Interviewer: A tryptophan stands out among the helix, strand and loop residues of this site on the target, a NIPSNAP domain-containing protein from Neorhizobium.

The target sequence is: MNDTITQLATVGPYDLRIYDVLEGEMETLLQVLAELALPMMPEYGIMPVGFWTEETAERLFQISSYSRLEDVQSNWDRFHADPRWQEGLARIRQDRVIVKKVETVLLRGLDSLPSAGSCEAATGGCL

The starting minibinder is: MSFKNIVMAAFVGGSYSYLRKKLKEKEKTEKRKKEARALLEELEENYPDFDEEALKIIKEWLK

The predicted pose of the binder on its target:
Amino acid sequence: MNDTITQLATVGPYDLRIYDVLEGEMETLLQVLAELALPMMPEYGIMPVGFWTEETAERLFQISSYSRLEDVQSNWDRFHADPRWQEGLARIRQDRVIVKKVETVLLRGLDSLPSAGSCEAATGGCL
Amino acid sequence: MSFKNIVMAAFVGGSYSYLRKKLKEKEKTEKRKKEARALLEELEENYPDFDEEALKIIKEWLK
Repeated sequence: MNDTITQLATVGPYDLRIYDVLEGEMETLLQVLAELALPMMPEYGIMPVGFWTEETAERLFQISSYSRLEDVQSNWDRFHADPRWQEGLARIRQDRVIVKKVETVLLRGLDSLPSAGSCEAATGGCL
Repeated sequence: MSFKNIVMAAFVGGSYSYLRKKLKEKEKTEKRKKEARALLEELEENYPDFDEEALKIIKEWLK
């Protein structure tokens, strides 16, 4: 059954959040995430899958999962309205500007990838 | 809460629509307009690659 190759796609929708971080401020952003944001995220239905940085330390990437794709915006809006976020961010960043851009990309999981049928017209091998 | 803190909390949260909503909720007092001008000046002078859409949103709020 080819479905077993792609079973991880049963987890709900995701987003990818990308932070463009100012020079010298990655440690500040990581502190915000570890001490302030990560503990709060599950309370608002934001379930982090992982965090990555570029090797250059210029950008940070976060993937999170949600119950429904339509919940992403409202969950983050409620997160941001929490006084803990506003007050904690101000305390940690200490009047510095730490990021210059934040982007969000909504992602849908795939249940499967194309199967052996997509190989029928090709060179005679399935990969 | 200072205007800069309001903007940065909404911006680091990563939504232009939320930033617009948050600013629309704020009264345009002379104190806040002064803080907004100071913030724009800081961002444009010290952070030339700063997000142009975020700057545009703040500028529109000031009009």

What meets that tryptophan?

Designer: The binder's first helix reaches target Trp85 through Ala9 and Val12. Every structure and binding effect here is computed rather than measured.

Interviewer: How does the binder fare with N5L+F11D?

Designer: Predicted affinity falls sharply, and no reliable pose emerges. Binder Asn5 normally hydrogen bonds to target Arg93, which leucine's side chain cannot do. Binder Phe11 rests against target Val99, Lys100 and Lys101, where aspartate may bury a charge. Either edit could be responsible.

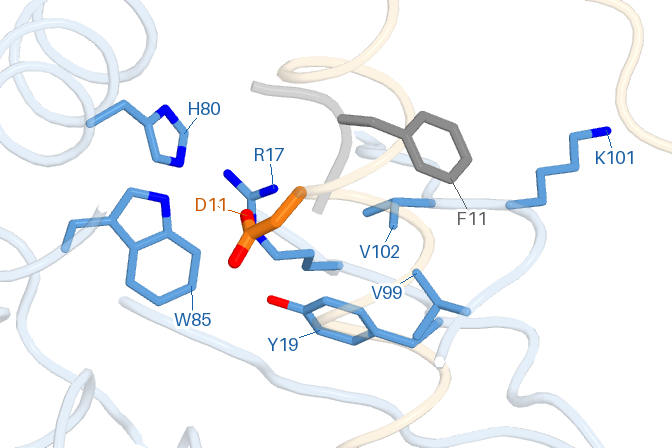
F11D laid onto the earlier pose near target Val99, Lys101 and Val102, with the old side chain gray, the new one orange and target residues blue. Here and below, any dashes link polar atoms that lie close in one sampled model; the discussion ignores those that don't recur across predictions.

Interviewer: What about Y47K+D51L?

Designer: Predicted affinity falls far, leaving the binding geometry uncertain. Both sit in a binder loop. Tyr47 covers target Leu22 and Val97, a hydrophobic patch probably ill suited to lysine. Asp51 makes a backbone hydrogen bond with target Lys100 and lies beside Lys101, whose charge leucine cannot complement.

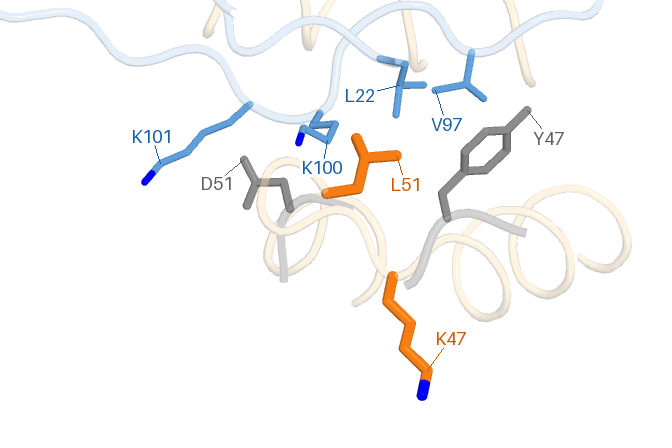
Y47K and D51L with target Leu22, Val97, Lys100 and Lys101.

Interviewer: And G13Q+D49V?

Designer: There is a large fall in predicted affinity, with no dependable placement. Binder Gly13 hydrogen bonds through its backbone to target Arg17 and His80, so a side chain may crowd that approach. Valine also removes the salt bridge from binder Asp49 to target Lys100.

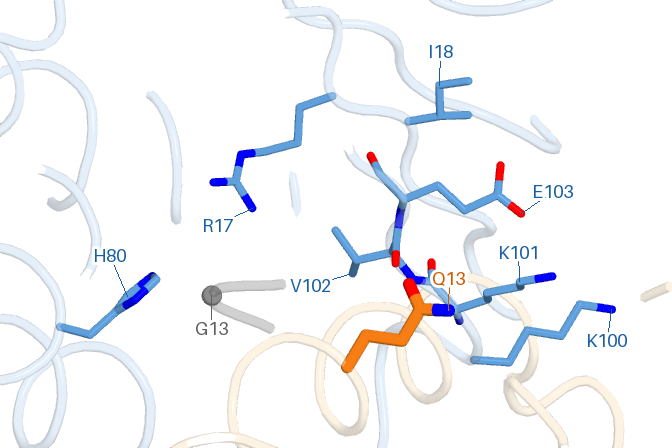
G13Q laid onto the earlier pose near target Arg17, His80 and Val102.

Interviewer: What happens with V12M+S15T?

Designer: Predicted affinity falls steeply, and the pose is unresolved. Binder Val12 nestles against target Trp85 and Leu89, where methionine may be too long. Threonine keeps the hydroxyl that binder Ser15 offers target Gln73, but adds a methyl that might not fit.

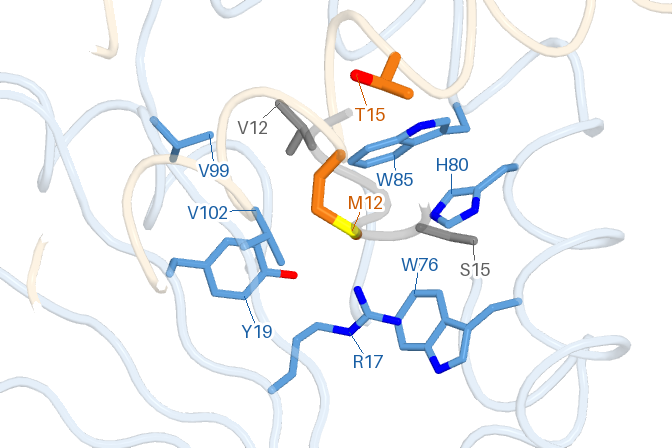
V12M and S15T laid onto the earlier pose near target Tyr19, His80 and Trp85.

Interviewer: How does M8D+D49L do?

Designer: Predicted affinity falls a long way, without a trustworthy complex. Binder Met8 lies along target Arg93. Aspartate could attract that arginine, but offers little nonpolar surface. Leucine at binder position 49, like valine, forfeits the salt bridge to target Lys100.

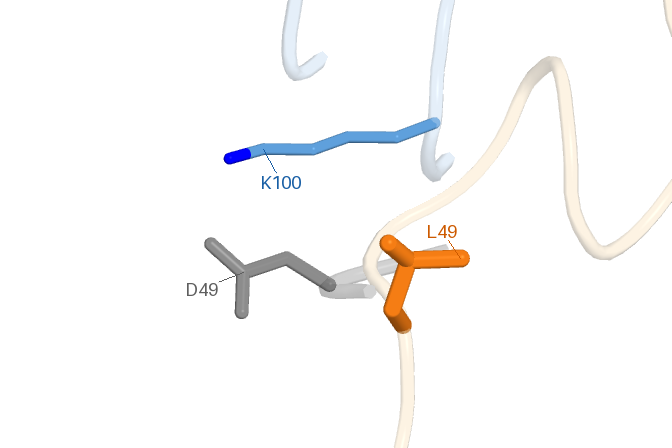
D49L laid onto the earlier pose beside target Lys100.

Interviewer: What does N5R+L43R do?

Designer: It brings a steep fall in predicted affinity and no convincing pose. Binder Leu43, in the third helix, touches target Val97, an unlikely partner for a charge. Arginine at binder position 5 also puts positive charge where asparagine pairs with target Arg93.

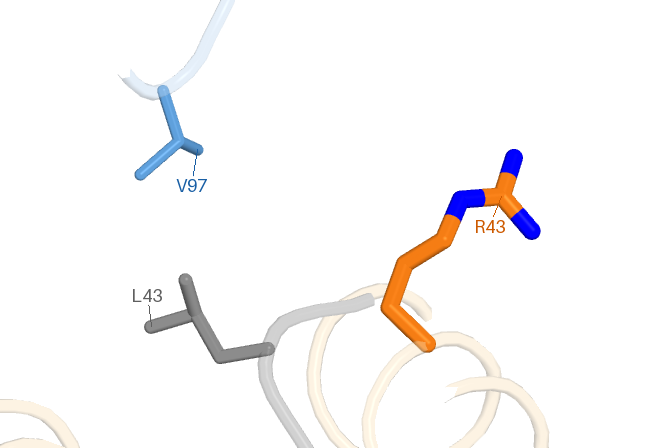
L43R laid onto the earlier pose beside target Val97.

Interviewer: And K4R+M8R?

Designer: Predicted affinity falls heavily, and the binder cannot be placed with confidence. Binder Lys4 forms a salt bridge with target Asp95 and bonds to its backbone, but already sits near positive Arg93. Replacing binder Met8 with arginine plausibly adds repulsion there.

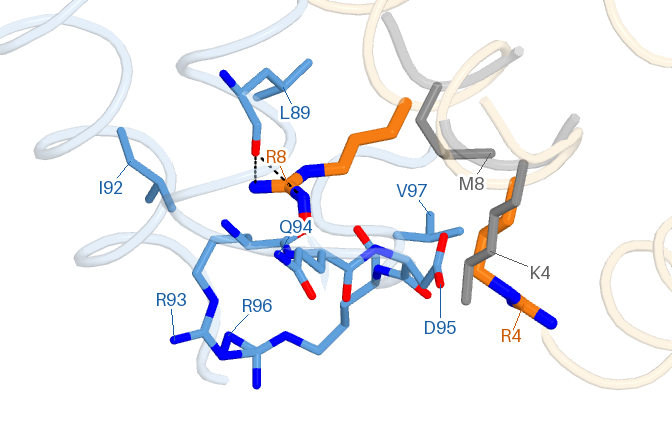
K4R and M8R with target Arg93, Asp95 and Val97.

Interviewer: What comes of K4H+G14Y?

Designer: Predicted affinity falls greatly, with no clear pose, so the starting design remains the running best. Histidine is shorter than binder Lys4 and mostly neutral, making it a poorer partner for target Asp95. Binder Gly14 only grazes target Arg17 and His80, but tyrosine might distort its loop.

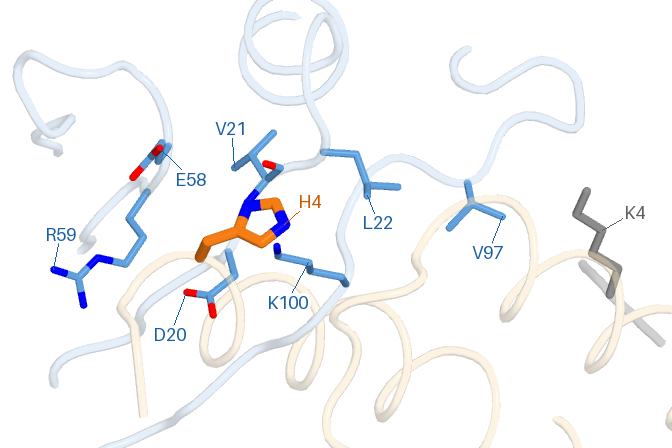
K4H laid onto the earlier pose, with target Asp20, Leu22, Val97 and Lys100.

Interviewer: How about F11V+A54V?

Designer: Predicted affinity rises, and this variant becomes the running best. Binder Val11 only brushes target Val99, Lys100 and Val102, yet its neighbors gain contacts: Met8 reaches target Val97, and Val12 reaches Ile98 and Val99. Binder Tyr18 loses touch with target Asp77.

Removing the ring may let the first helix settle closer. Aspartate is small too, but charged, which might explain the contrast with the F11D variant. Binder position 54, in the fourth helix, has no lasting target contact, though its edit could still contribute.

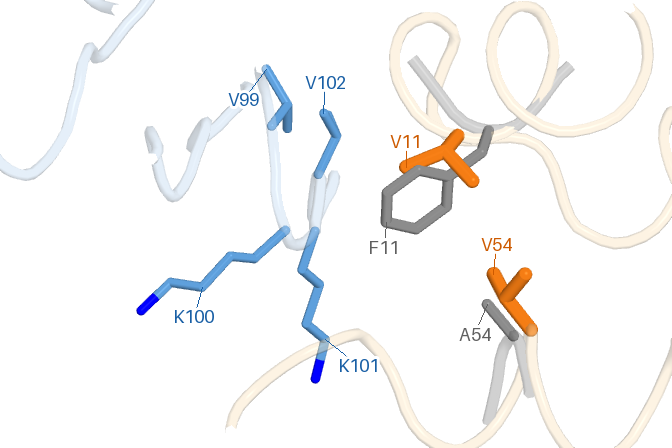
F11V and A54V, with target Val99, Lys100, Lys101 and Val102.

Interviewer: What follows from M1L+Y18F?

Designer: Predicted affinity is about level, so neither edit is kept. Leucine touches target Gln86 as binder Met1 does. In the second helix, binder Phe18 loses tyrosine's hydrogen bond to the backbone of target His80, but its ring stays against His80 and Ala81.

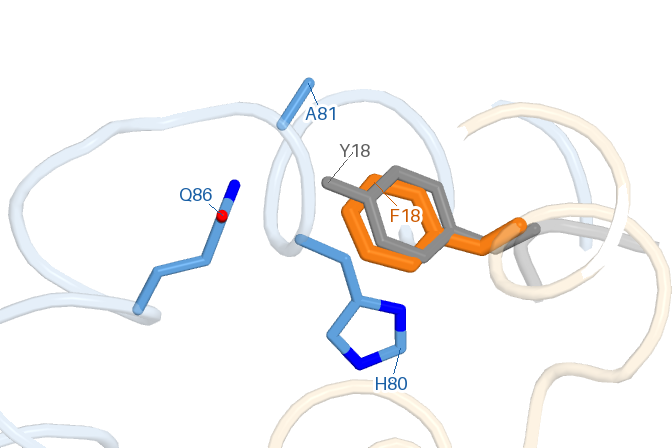
Y18F with target His80, Ala81 and Gln86.

Interviewer: And Y18F+K26M?

Designer: Predicted affinity rises, and both edits join the running best. Binder Phe18 again keeps the ring contacts without the hydrogen bond. Binder Met1 gains contact with target Glu87, while Val12 loses a backbone hydrogen bond to target Arg17. Binder loop position 26 stays off the interface, so the contacts don't explain the gain. Both Y18F variants suggest the hydroxyl is dispensable.

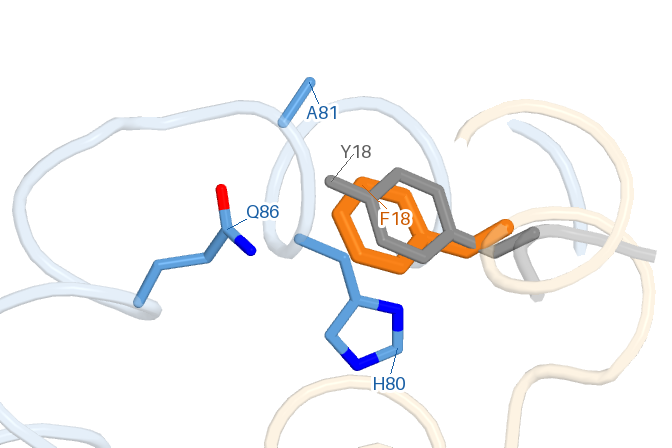
Y18F beside target His80, Ala81 and Gln86.

Interviewer: Where does N5R+Y16Q leave things?

Designer: Predicted affinity falls far below the running best. Binder Arg5 still touches target Ala90, has a backbone hydrogen bond with Arg93, and gains a salt bridge to Asp95. But binder Lys4 loses its own bridge to Asp95, so the new pairing seems merely to displace the old. Gln16 also gives up binder Tyr16's faint contact with target Lys101.

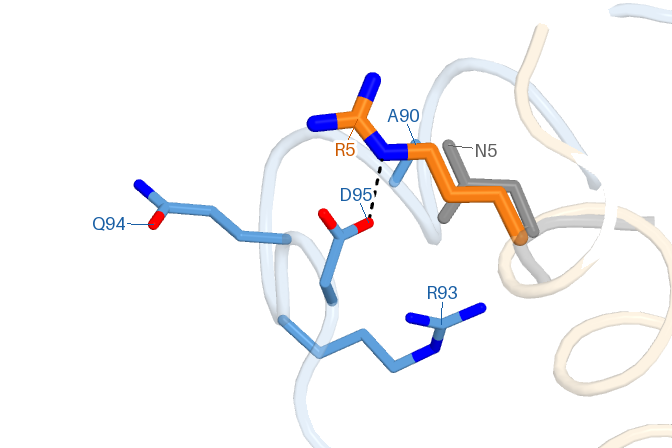
N5R with target Ala90, Arg93 and Asp95.

Interviewer: What about M8W+V11F?

Designer: The fall in predicted affinity is large. Binder Trp8 touches target Arg93 and Val97, as methionine does, and Phe11 lies against target Val99 through Val102. Binder Val12 gains a backbone hydrogen bond to target His80, and Phe18 reaches target Asp77. However, Val12 loses target Ile98 and Val99, the contacts it gains in the F11V variant. Bulky neighbors may hold it away, though either ring could cause the fall.

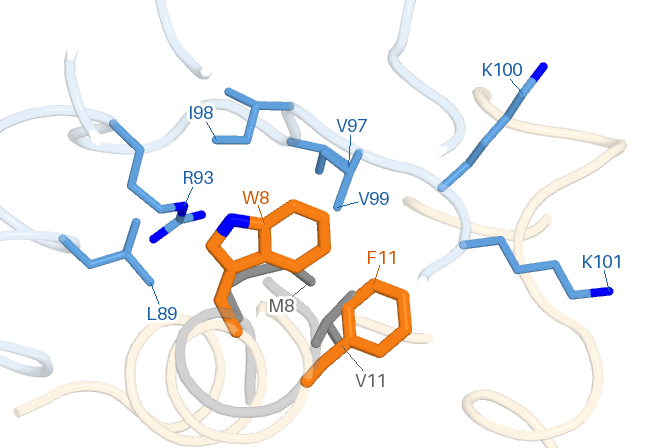
M8W and V11F with target Arg93, Val97, Ile98, Val99 and Lys101.

Interviewer: How does L43M+D51E compare?

Designer: Predicted affinity falls. Binder Met43 still meets target Val97. Binder Glu51 preserves the backbone bond to target Lys100 and adds a salt bridge to Lys101. The contacts don't account for the loss, though longer, more flexible side chains may cost more to hold in place.

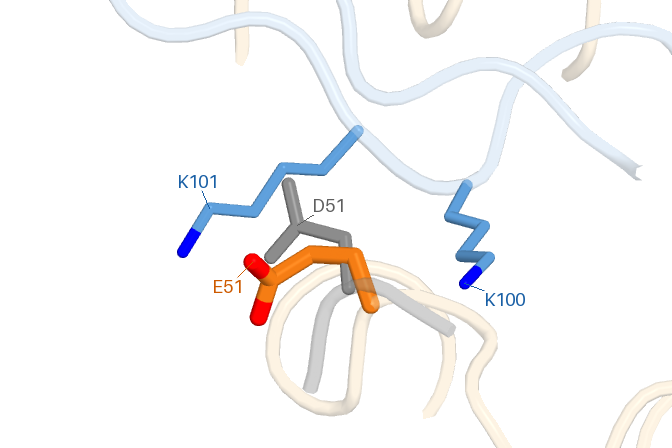
D51E with target Lys100 and Lys101.

Interviewer: And S15G+D49E?

Designer: This variant's predicted affinity falls. In the running best, binder Ser15 hydrogen bonds to target Asp77, whereas glycine only skims target His80. Binder Glu49 keeps the salt bridge to target Lys100 and adds contact with it, while binder Val12 loses target Val99. The missing hydroxyl is a plausible cause, but is not isolated.

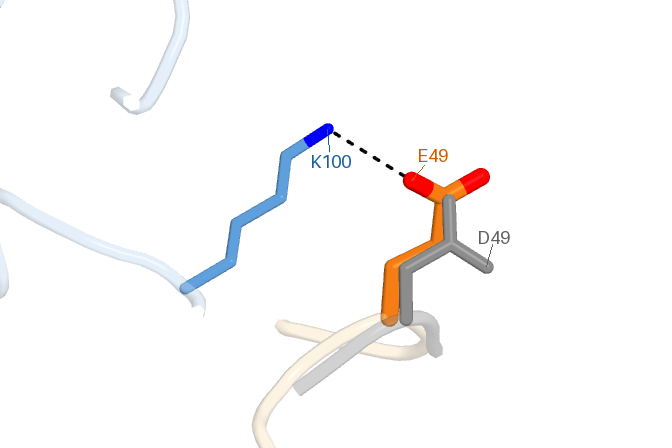
D49E with target Lys100.

Interviewer: What does K4G+D51I give?

Designer: Predicted affinity falls sharply, and no credible pose remains. Glycine removes binder Lys4's bonds to target Asp95 and may loosen the first helix. Isoleucine replaces binder Asp51's negative charge beside target Lys101, and its branching could disturb the backbone bond to Lys100.

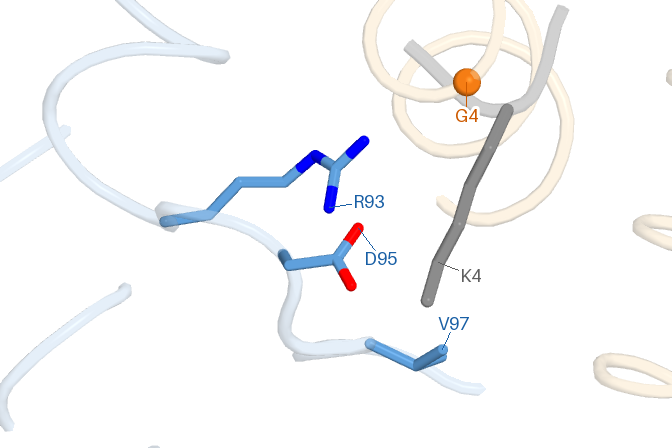
K4G laid onto the earlier pose near target Arg93, Asp95 and Val97.

Interviewer: Which design is best overall?

Designer: The one carrying F11V+Y18F+K26M+A54V, which has higher predicted affinity than the start and a confidently modelled interface.

Its sequence is: MSFKNIVMAAVVGGSYSFLRKKLKEMEKTEKRKKEARALLEELEENYPDFDEEVLKIIKEWLK

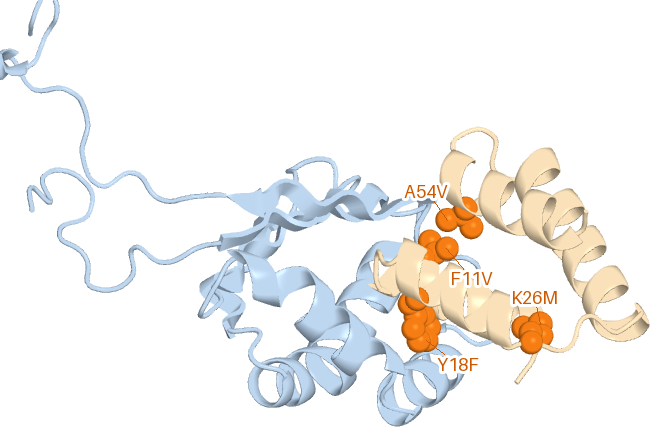
The final complex, with the target pale blue, the binder pale orange and side chains that differ from the start as orange spheres.

Interviewer: What does this target want from a binder?

Designer: The predictions favor a close-fitting first helix, though paired edits make each preference tentative. Binder Val12 sits against target Trp85, Leu89, Ile98 and Val99, with a small nonpolar neighbor at position 11 and glycines at 13 and 14. Binder Met8, Leu43, Tyr47 and Phe50 give target Val97 hydrophobic cover, and a ring at position 18 meets target His80 and Ala81.

Around that core, they favor binder Lys4 for target Asp95, Asn5 for Arg93 and Ser15 for Asp77, with short acidic side chains at binder positions 49 and 51 beside target Lys100 and Lys101. They disfavor extra bulk in the first helix, charges on the hydrophobic patch, more positive charge near target Arg93, and nonpolar replacements for those acids. An added salt bridge does not guarantee higher predicted affinity.